# Side-chain changes in a nanobody modelled against a DUF3630 protein

A phenylalanine in the N-terminal loop of the target, a DUF3630 domain-containing protein from Chitinophagaceae, lay among framework, CDR1 and CDR2 residues of the starting nanobody. The rest of the site ran across neighbouring strands and loops bearing acidic, polar and hydrophobic side chains. All structures and effects described here were computed, and none was measured experimentally.

Target sequence: MKPFEYSTFTETVISEDGNLQDFYRLANVLSKTRHVHLMSKEDDAIVVEWHYKYRGDALSLQYSVYNGVTLLYNGKDKKNADKIAGRLRNG

Starting binder: EVQLVESGGGQVETGGSLRLSCQASGSTFNVYMVAWFRQRPGKEREFVATIWITTGRTTYGSSVKGRFTISRDNAKSTVYLQMNSLKPEDTAVYYCYAKSLGSSSWGQGTQVTVSS

Co-folded model of the target and the binder:
């Protein structure tokens, strides 16, 4: 039996009560951010999740009615997650 | 791909307790969030609870907060729903949902029936 294993994702809450319009606004901020490139979009009945690359690392913005807007970062330097989160909160 | 199997459903009297399990298999290393949903007779599927696998952070639907507890055992790729103070309104098929980057999976559901 294989475990749940998540050694590298950083989860950062951007807006606990954010709505879908907030998600699209924040996604637009990401699209205008240097070194951030949109790779794919997912939308199911539960979440809206857009996948980016930031300096080669995986970066995703997720929305759900249950959790608001969350930033997911899978890279070695957690300061990169902090930089992006700061931009999203200020933009 | 992630496969999910729910278990622990059954019939219980009002005020009773049940513990549901959701066991994941396959590509479980990418699962970052697991949730429970339920579908009451004649109703749309509704949110029950969420747990983030990496941090253990939880969120609950208003109708179950204070009565239900979601928890995880990452070594066993298993998420639990402890259901206390059960009411007839909790009668539903309970579904497990797992979210990975780029995909999601649903279990087949387990029936919970709460008798008056």
């Amino acid at each position: 039996m294989k475990p749940f294993e998540y050694s590298t994702f950083t989860e950062t809450v951007i807006s606990e009560d954010g709505n879908l319009q907030d998600f699209y606004r924040l996604a637009n901020v990401l699209s205008k951010t240097r070194h951030v490139h949109l790779m794919s979009k997912e939308d199911d009945a539960i979440v809206v999740e857009w996948h980016y690359k930031y300096r080669g690392d995986a970066l995703s913005l997720q929305y759900s009615v249950y959790n608001g807007v969350t930033l997911l970062y899978n890279g070695k330097d957690k300061k990169n997650a902090d930089k992006i989160a700061g931009r999203l909160r200020n933009g | 791909e992630v496969q999910l199997v729910e278990s622990g459903g059954g019939q219980v009297e009002t005020g009773g307790s049940l513990r549901l399990s959701c066991q994941a298999s396959g590509s479980t290393f990418n699962v970052y969030m697991v949730a429970w949903f339920r579908q009451r007779p004649g109703k749309e599927r509704e949110f029950v609870a969420t747990i983030w696998i990496t941090t253990g952070r939880t969120t609950y639907g208003s109708s179950v907060k204070g009565r239900f507890t979601i928890s995880r055992d990452n070594a066993k790729s298993t998420v639990y729903l402890q259901m206390n103070s059960l009411k007839p309104e909790d009668t539903a098929v309970y579904y497990c949902y797992a979210k990975s980057l780029g995909s999601s999976s649903w279990g087949q559901g387990t029936q919970v029936t709460v008798s008056s």

Residues were numbered sequentially along each chain. Each variant was made from the best design so far, termed the template.

## CDR1 and CDR2 along the target's N-terminal segment

Changing threonine 54 to glycine in CDR2 was predicted to preserve the starting design's affinity, and the template was kept. Packing against target Tyr6 dwindled, and binder Arg57 lost its salt bridge to target Glu11, so neither contact appeared essential.

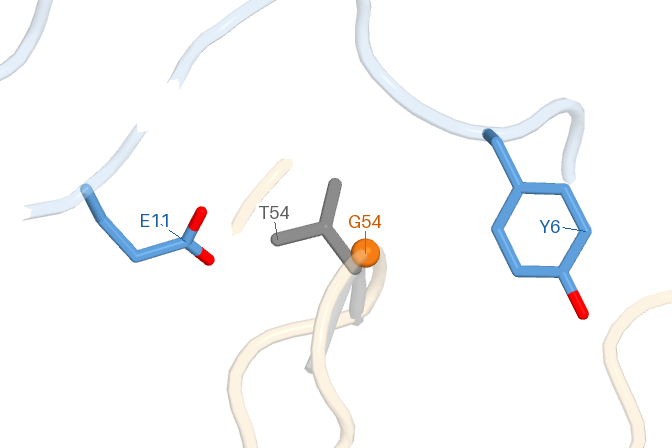
Threonine 54 to glycine near target Tyr6 and Glu11, with the old side chain in gray, the new residue in orange and target residues in blue. Throughout, dashed lines are the polar contacts of just the one model drawn; only those that persist from model to model count as bonds in the text.

The combination of glycine 26 to aspartate, valine 31 to proline and tyrosine 32 to leucine in CDR1 was read as a large loss in predicted affinity. In the template, binder Val31 lay against target Phe4, and binder Tyr32 hydrogen-bonded to target Glu49 and Gln62. Leucine cannot form those bonds and proline restricts the backbone, but the variant could not be placed reliably on the target, leaving the cause unresolved.

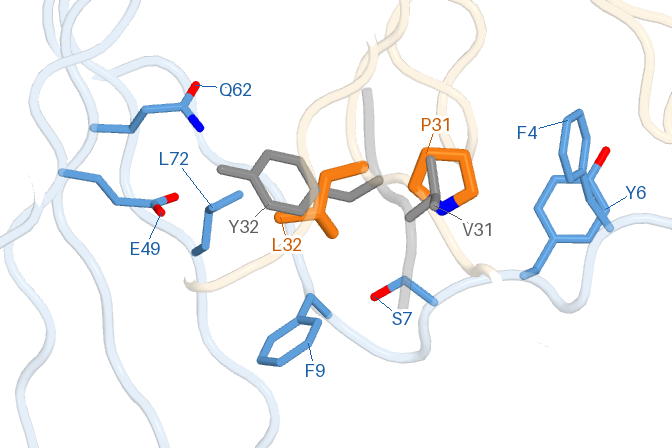
Tyrosine 32 to leucine and valine 31 to proline, with target Phe4, Glu49, Gln62 and Leu72.

Introduced into CDR1, threonine 28 to valine was neutral for modelled binding and was not retained. Hydrogen bonds to the backbone of target Lys2 and Pro3 gave way to packing on Lys2, which may have compensated, while contact with target Phe4 persisted.

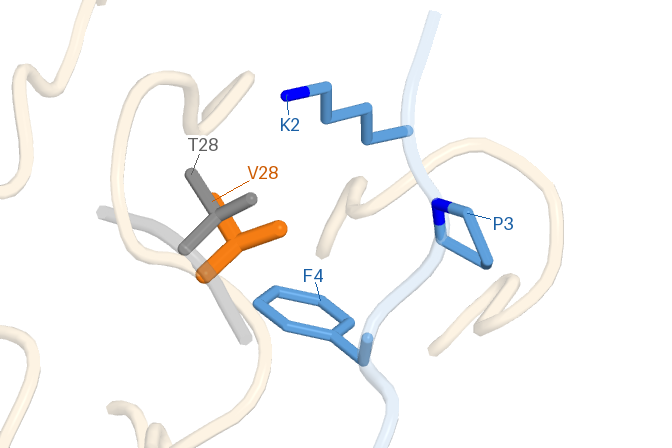
Threonine 28 to valine beside target Lys2, Pro3 and Phe4.

Together, methionine 33 to arginine, threonine 55 to tyrosine and arginine 57 to tryptophan were predicted to reduce affinity greatly. Binder Arg33 gained a salt bridge to target Asp44, but target Glu11 lost its hydrogen bond and salt bridge from CDR2. Framework Phe37 and Phe47 also left target Tyr66, suggesting that the bulkier residues had shifted the binder.

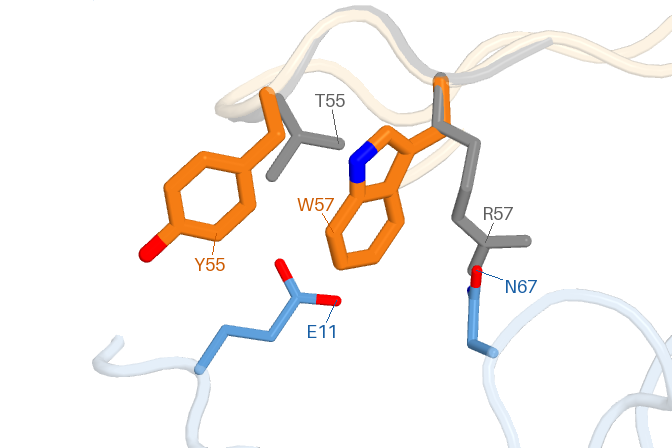
Arginine 57 to tryptophan and threonine 55 to tyrosine near target Glu11 and Asn67, with the old binder superposed on the new pose.

Threonine 55 to serine was computed as a probable gain in affinity, and this variant became the template. Serine kept the hydrogen bond to target Glu11 without packing against it. Removing the methyl group may have let the hydroxyl approach the carboxylate more freely.

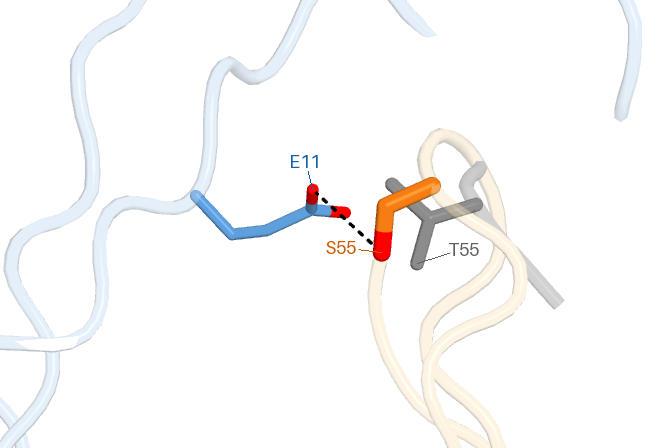
Threonine 55 to serine beside target Glu11.

In this new template, asparagine 30 to isoleucine improved predicted binding and was also carried forward. The CDR1 asparagine had only grazed target Phe9, whereas isoleucine settled against target Tyr6 and Ser7. The added nonpolar contact plausibly outweighed the hydrogen bonds lost from binder Thr28 to target Lys2 and from binder Tyr32 to target Gln62.

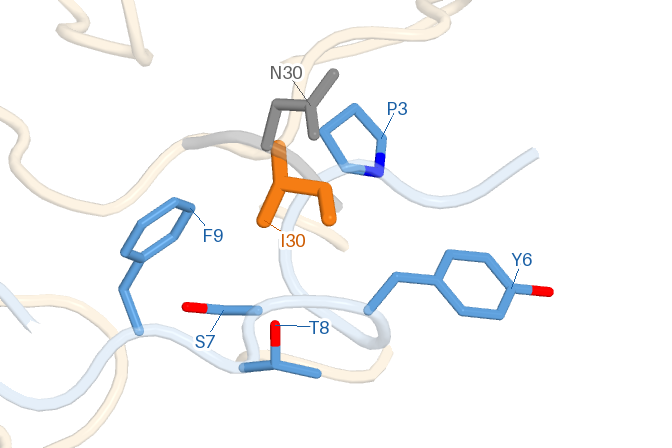
Asparagine 30 to isoleucine, with target Tyr6, Ser7 and Phe9.

## The target's strand face and adjoining loop

Tyrosine 32 to isoleucine, compared with the template, was predicted to reduce affinity. Contact with target Phe9 survived, but packing on target Leu72 and the hydrogen bond to target Glu49 did not. The shorter aliphatic side chain apparently could not replace a ring tipped with a hydroxyl.

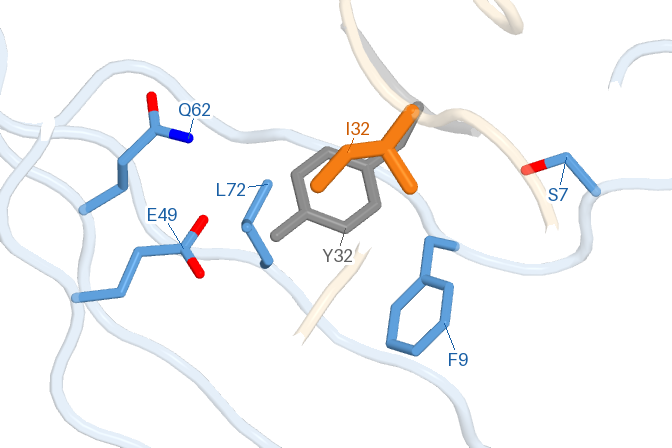
Tyrosine 32 to isoleucine among target Phe9, Glu49, Gln62 and Leu72.

Phenylalanine 29 to valine made no real difference to expected affinity and was set aside. Both CDR1 side chains merely brushed target Pro3, so there was little contact to lose.

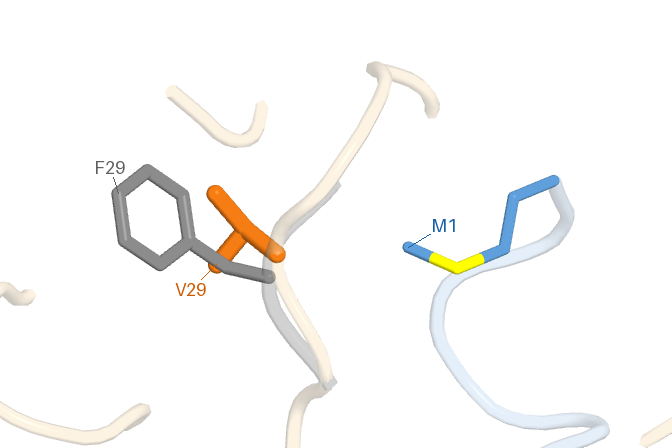
Phenylalanine 29 to valine near target Met1.

Introduced jointly, valine 31 to methionine, tryptophan 52 to glutamine and isoleucine 53 to phenylalanine were a major setback for modelled binding. Binder Trp52 had covered target Glu11, Gln62, Asn67, Thr70 and Leu72, whereas glutamine reached only Glu11, albeit with a hydrogen bond. Binder positions 31 and 53 both lost their packing on target Phe4. Either patch could have accounted for the decline.

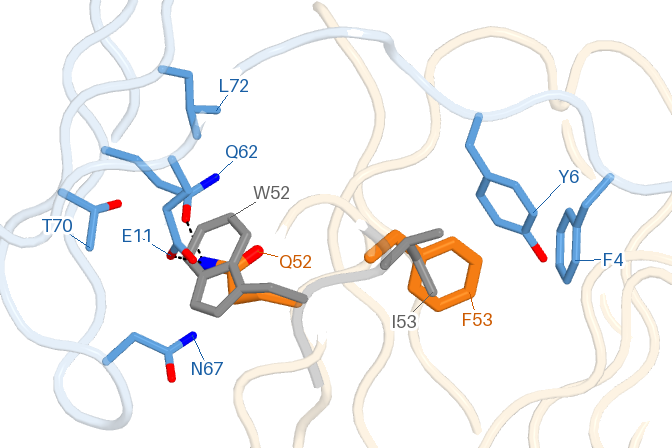
Tryptophan 52 to glutamine and isoleucine 53 to phenylalanine, with target Phe4, Tyr6, Glu11 and Thr70.

A variant combining valine 31 to alanine, threonine 59 to tyrosine and serine 100 to threonine was predicted to bind far more weakly. Binder Ala31 no longer reached target Phe4, and binder Tyr59 gave up the hydrogen bond to target Asn67 for a glancing contact with target Tyr66. CDR3 position 100 stayed marginal to target Glu49. The individual effects were not separated.

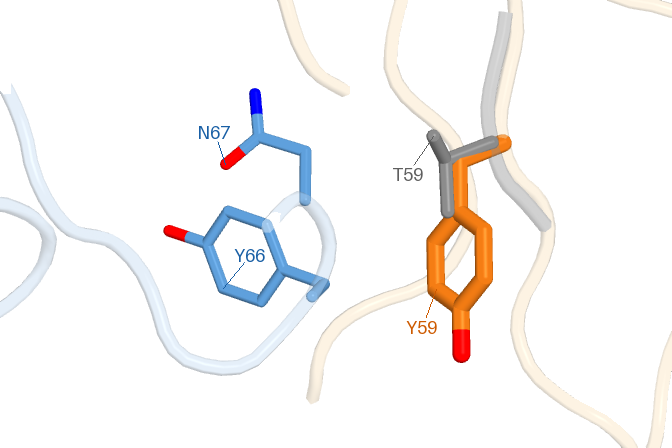
Threonine 59 to tyrosine beside target Tyr66 and Asn67.

For threonine 28 to serine, the calculation indicated essentially unchanged affinity, and the template stood. This position gave up only a faint contact with target Met1, consistent with its earlier tolerance of valine.

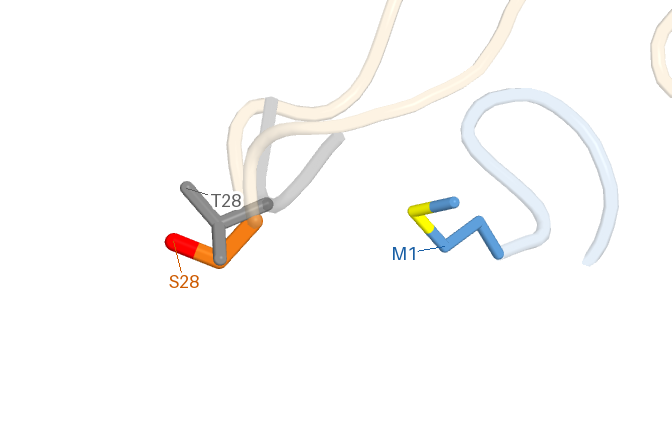
Threonine 28 to serine near target Met1.

Made alone, tryptophan 52 to valine was a setback for predicted binding. Valine still touched target Glu11 but no longer covered target Gln62, Asn67, Thr70 or Leu72. Binder Tyr32 regained its hydrogen bond to target Gln62, and binder Arg57 its salt bridge to target Glu11, seemingly without making up for the broad indole ring.

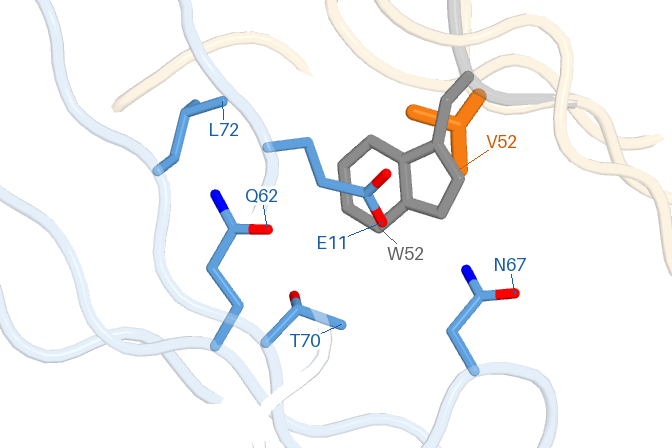
Tryptophan 52 to valine, with target Glu11, Gln62, Asn67, Thr70 and Leu72.

Isoleucine 30 to tyrosine, valine 34 to isoleucine and serine 55 to glycine were together predicted to lower affinity. Binder position 34 stayed against target Phe4, but position 30 lost its packing on target Tyr6 and Ser7, and position 55 its hydrogen bond to target Glu11. Disturbing both previously improved positions was a likely explanation, although neither was isolated here.

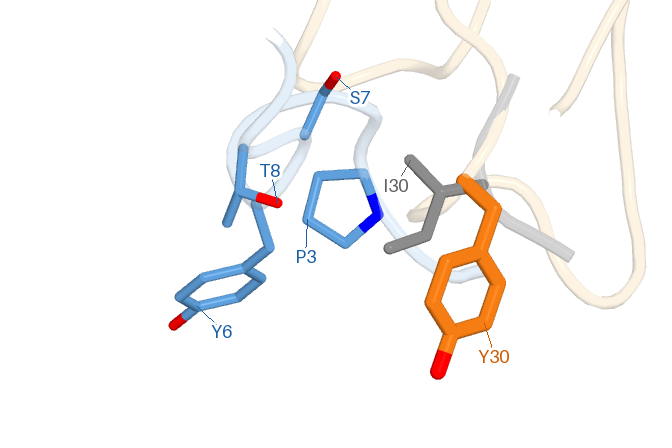
Isoleucine 30 to tyrosine beside target Pro3, Tyr6, Ser7 and Thr8.

Serine 55 to tyrosine was computed as a probable loss in affinity. The ring rested on target Thr10 and Glu11, but the hydrogen bond to Glu11 disappeared. This suggested that a small, well-placed donor suited the carboxylate better than extra surface.

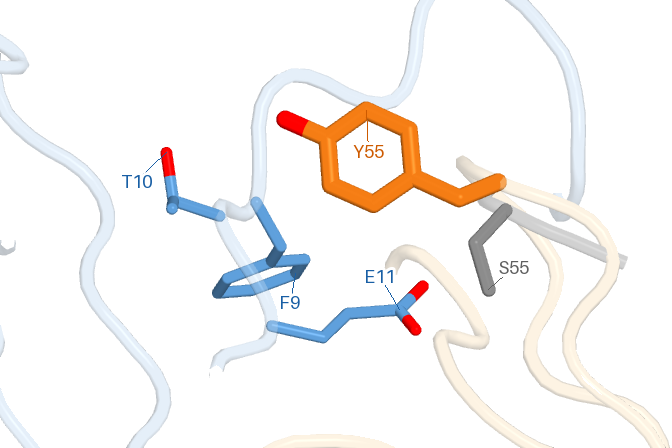
Serine 55 to tyrosine near target Phe9, Thr10 and Glu11.

## The region around target Glu42 and Asp44

Placed in CDR1, methionine 33 to tryptophan was neutral for modelled binding and was not adopted. Methionine had made only weak contacts, whereas the indole packed against target Ile46, Val47 and Tyr66. Binder Trp52 meanwhile lost contact with target Asn67, which may have offset the gain.

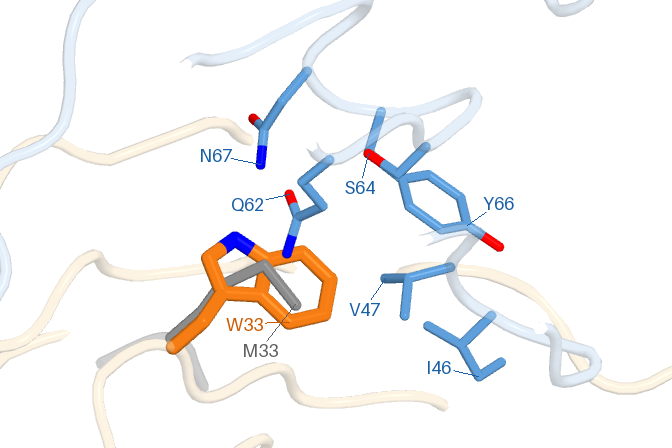
Methionine 33 to tryptophan among target Ile46, Val47, Tyr66 and Asn67.

Serine 103 to asparagine in CDR3 was predicted to preserve affinity, leaving the template as it was. Both residues hydrogen-bonded to target Glu42 through their backbone, so the side chain probably mattered little.

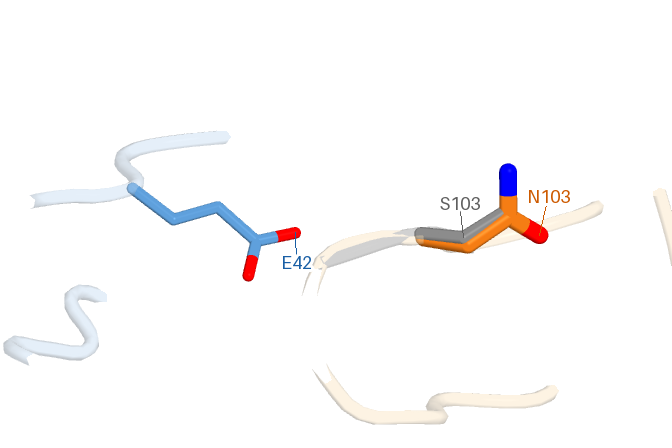
Serine 103 to asparagine beside target Glu42.

The set of glycine 26 to glutamine, serine 27 to aspartate and serine 104 to methionine made no real difference to expected affinity and was not kept. Binder Gln26 remained peripheral, while binder Asp27 packed against target Lys2. Binder Met104 exchanged a hydrogen bond to target Asp44 for packing. These effects may have been small or may have cancelled.

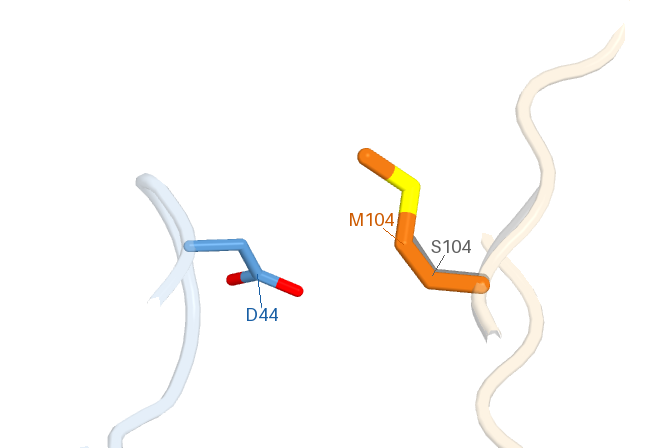
Serine 104 to methionine beside target Asp44.

## CDR2 against target Glu11, Gln62 and Asn67

Introduced into the template, tryptophan 52 to leucine was a large setback for predicted binding. Leucine reached target Glu11 and Asn67 but not Gln62, Thr70 or Leu72. Hydrogen bonds from binder Ser55 to target Glu11 and from binder Thr59 to target Asn67 also vanished, suggesting that the branched side chain seated CDR2 less well than a flat ring.

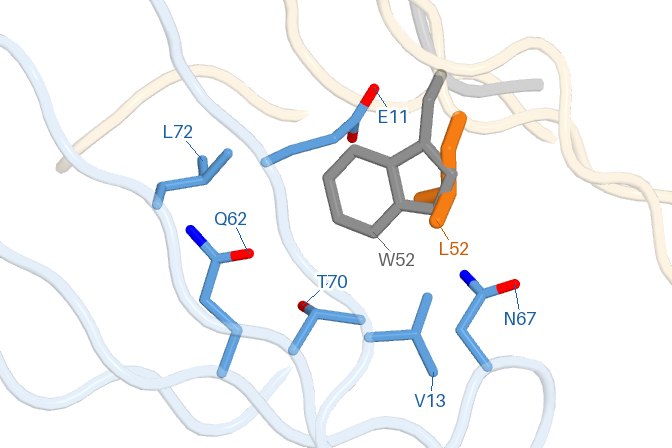
Tryptophan 52 to leucine, with target Glu11, Gln62, Asn67, Thr70 and Leu72.

Tryptophan 52 to tyrosine, threonine 54 to glycine and serine 103 to isoleucine were jointly predicted to enhance affinity, and all were retained. Binder Tyr52 kept most of the indole's packing and added hydrogen bonds to target Gln62, Asn67 and Thr70. Binder position 54 traded hydrogen bonds with target Ser7 and Phe9 for a backbone bond to target Glu11, which the backbone of binder Ser55 now also engaged. Binder Ile103 lost the backbone bond to target Glu42. The new CDR2 polar network was the likeliest source of the gain, but no single change could be credited; glycine 54 alone had been neutral in the starting design.

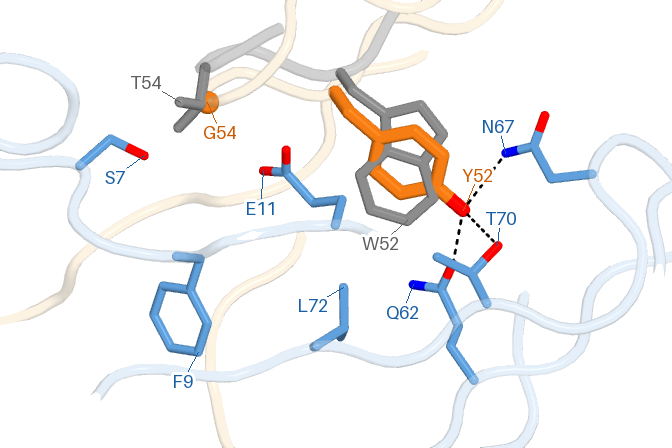
Tryptophan 52 to tyrosine and threonine 54 to glycine, with target Ser7, Glu11, Gln62, Asn67 and Thr70.

## The interface as a whole

That variant was the best overall, differing from the start by binder Ile30, Tyr52, Gly54, Ser55 and Ile103. It was predicted to bind far better than the starting design, and its interface was modelled with confidence.

Final binder: EVQLVESGGGQVETGGSLRLSCQASGSTFIVYMVAWFRQRPGKEREFVATIYIGSGRTTYGSSVKGRFTISRDNAKSTVYLQMNSLKPEDTAVYYCYAKSLGISSWGQGTQVTVSS

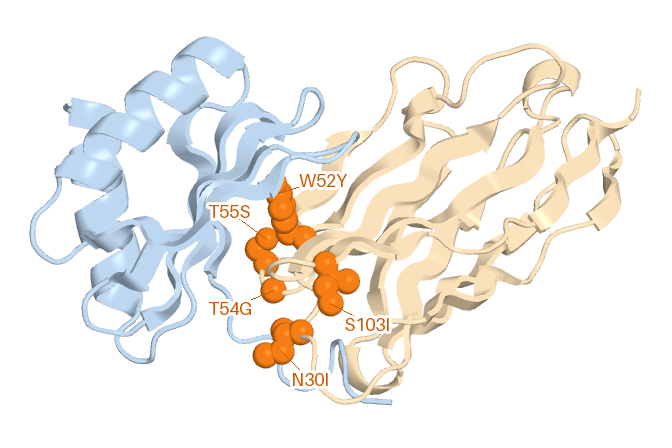
The final complex, with the target in pale blue, the binder in pale orange and side chains that differ from the start as orange spheres.

The predictions favored a binder that enclosed target Phe4 with nonpolar side chains, including binder Val31, Val34 and Ile53, and laid Ile30 along the same target loop. On the strand face they favored aromatic rings with polar tips: binder Tyr32 towards target Glu49, and binder Tyr52 towards target Gln62, Asn67 and Thr70. Target Glu11 was best served by small residues at binder positions 54 and 55, offering backbone amides and a serine hydroxyl. The salt bridges from binder Lys99 to target Glu42 and Glu49, and the framework aromatics on target Ile46 and Tyr66, completed the modelled interface but were never varied.

Binder positions 28, 29, 33 and 103 tolerated the single changes tried. The predictions disfavored aliphatic replacements at binder positions 32 and 52, a bulky ring at 55, and combinations that withdrew packing from target Phe4.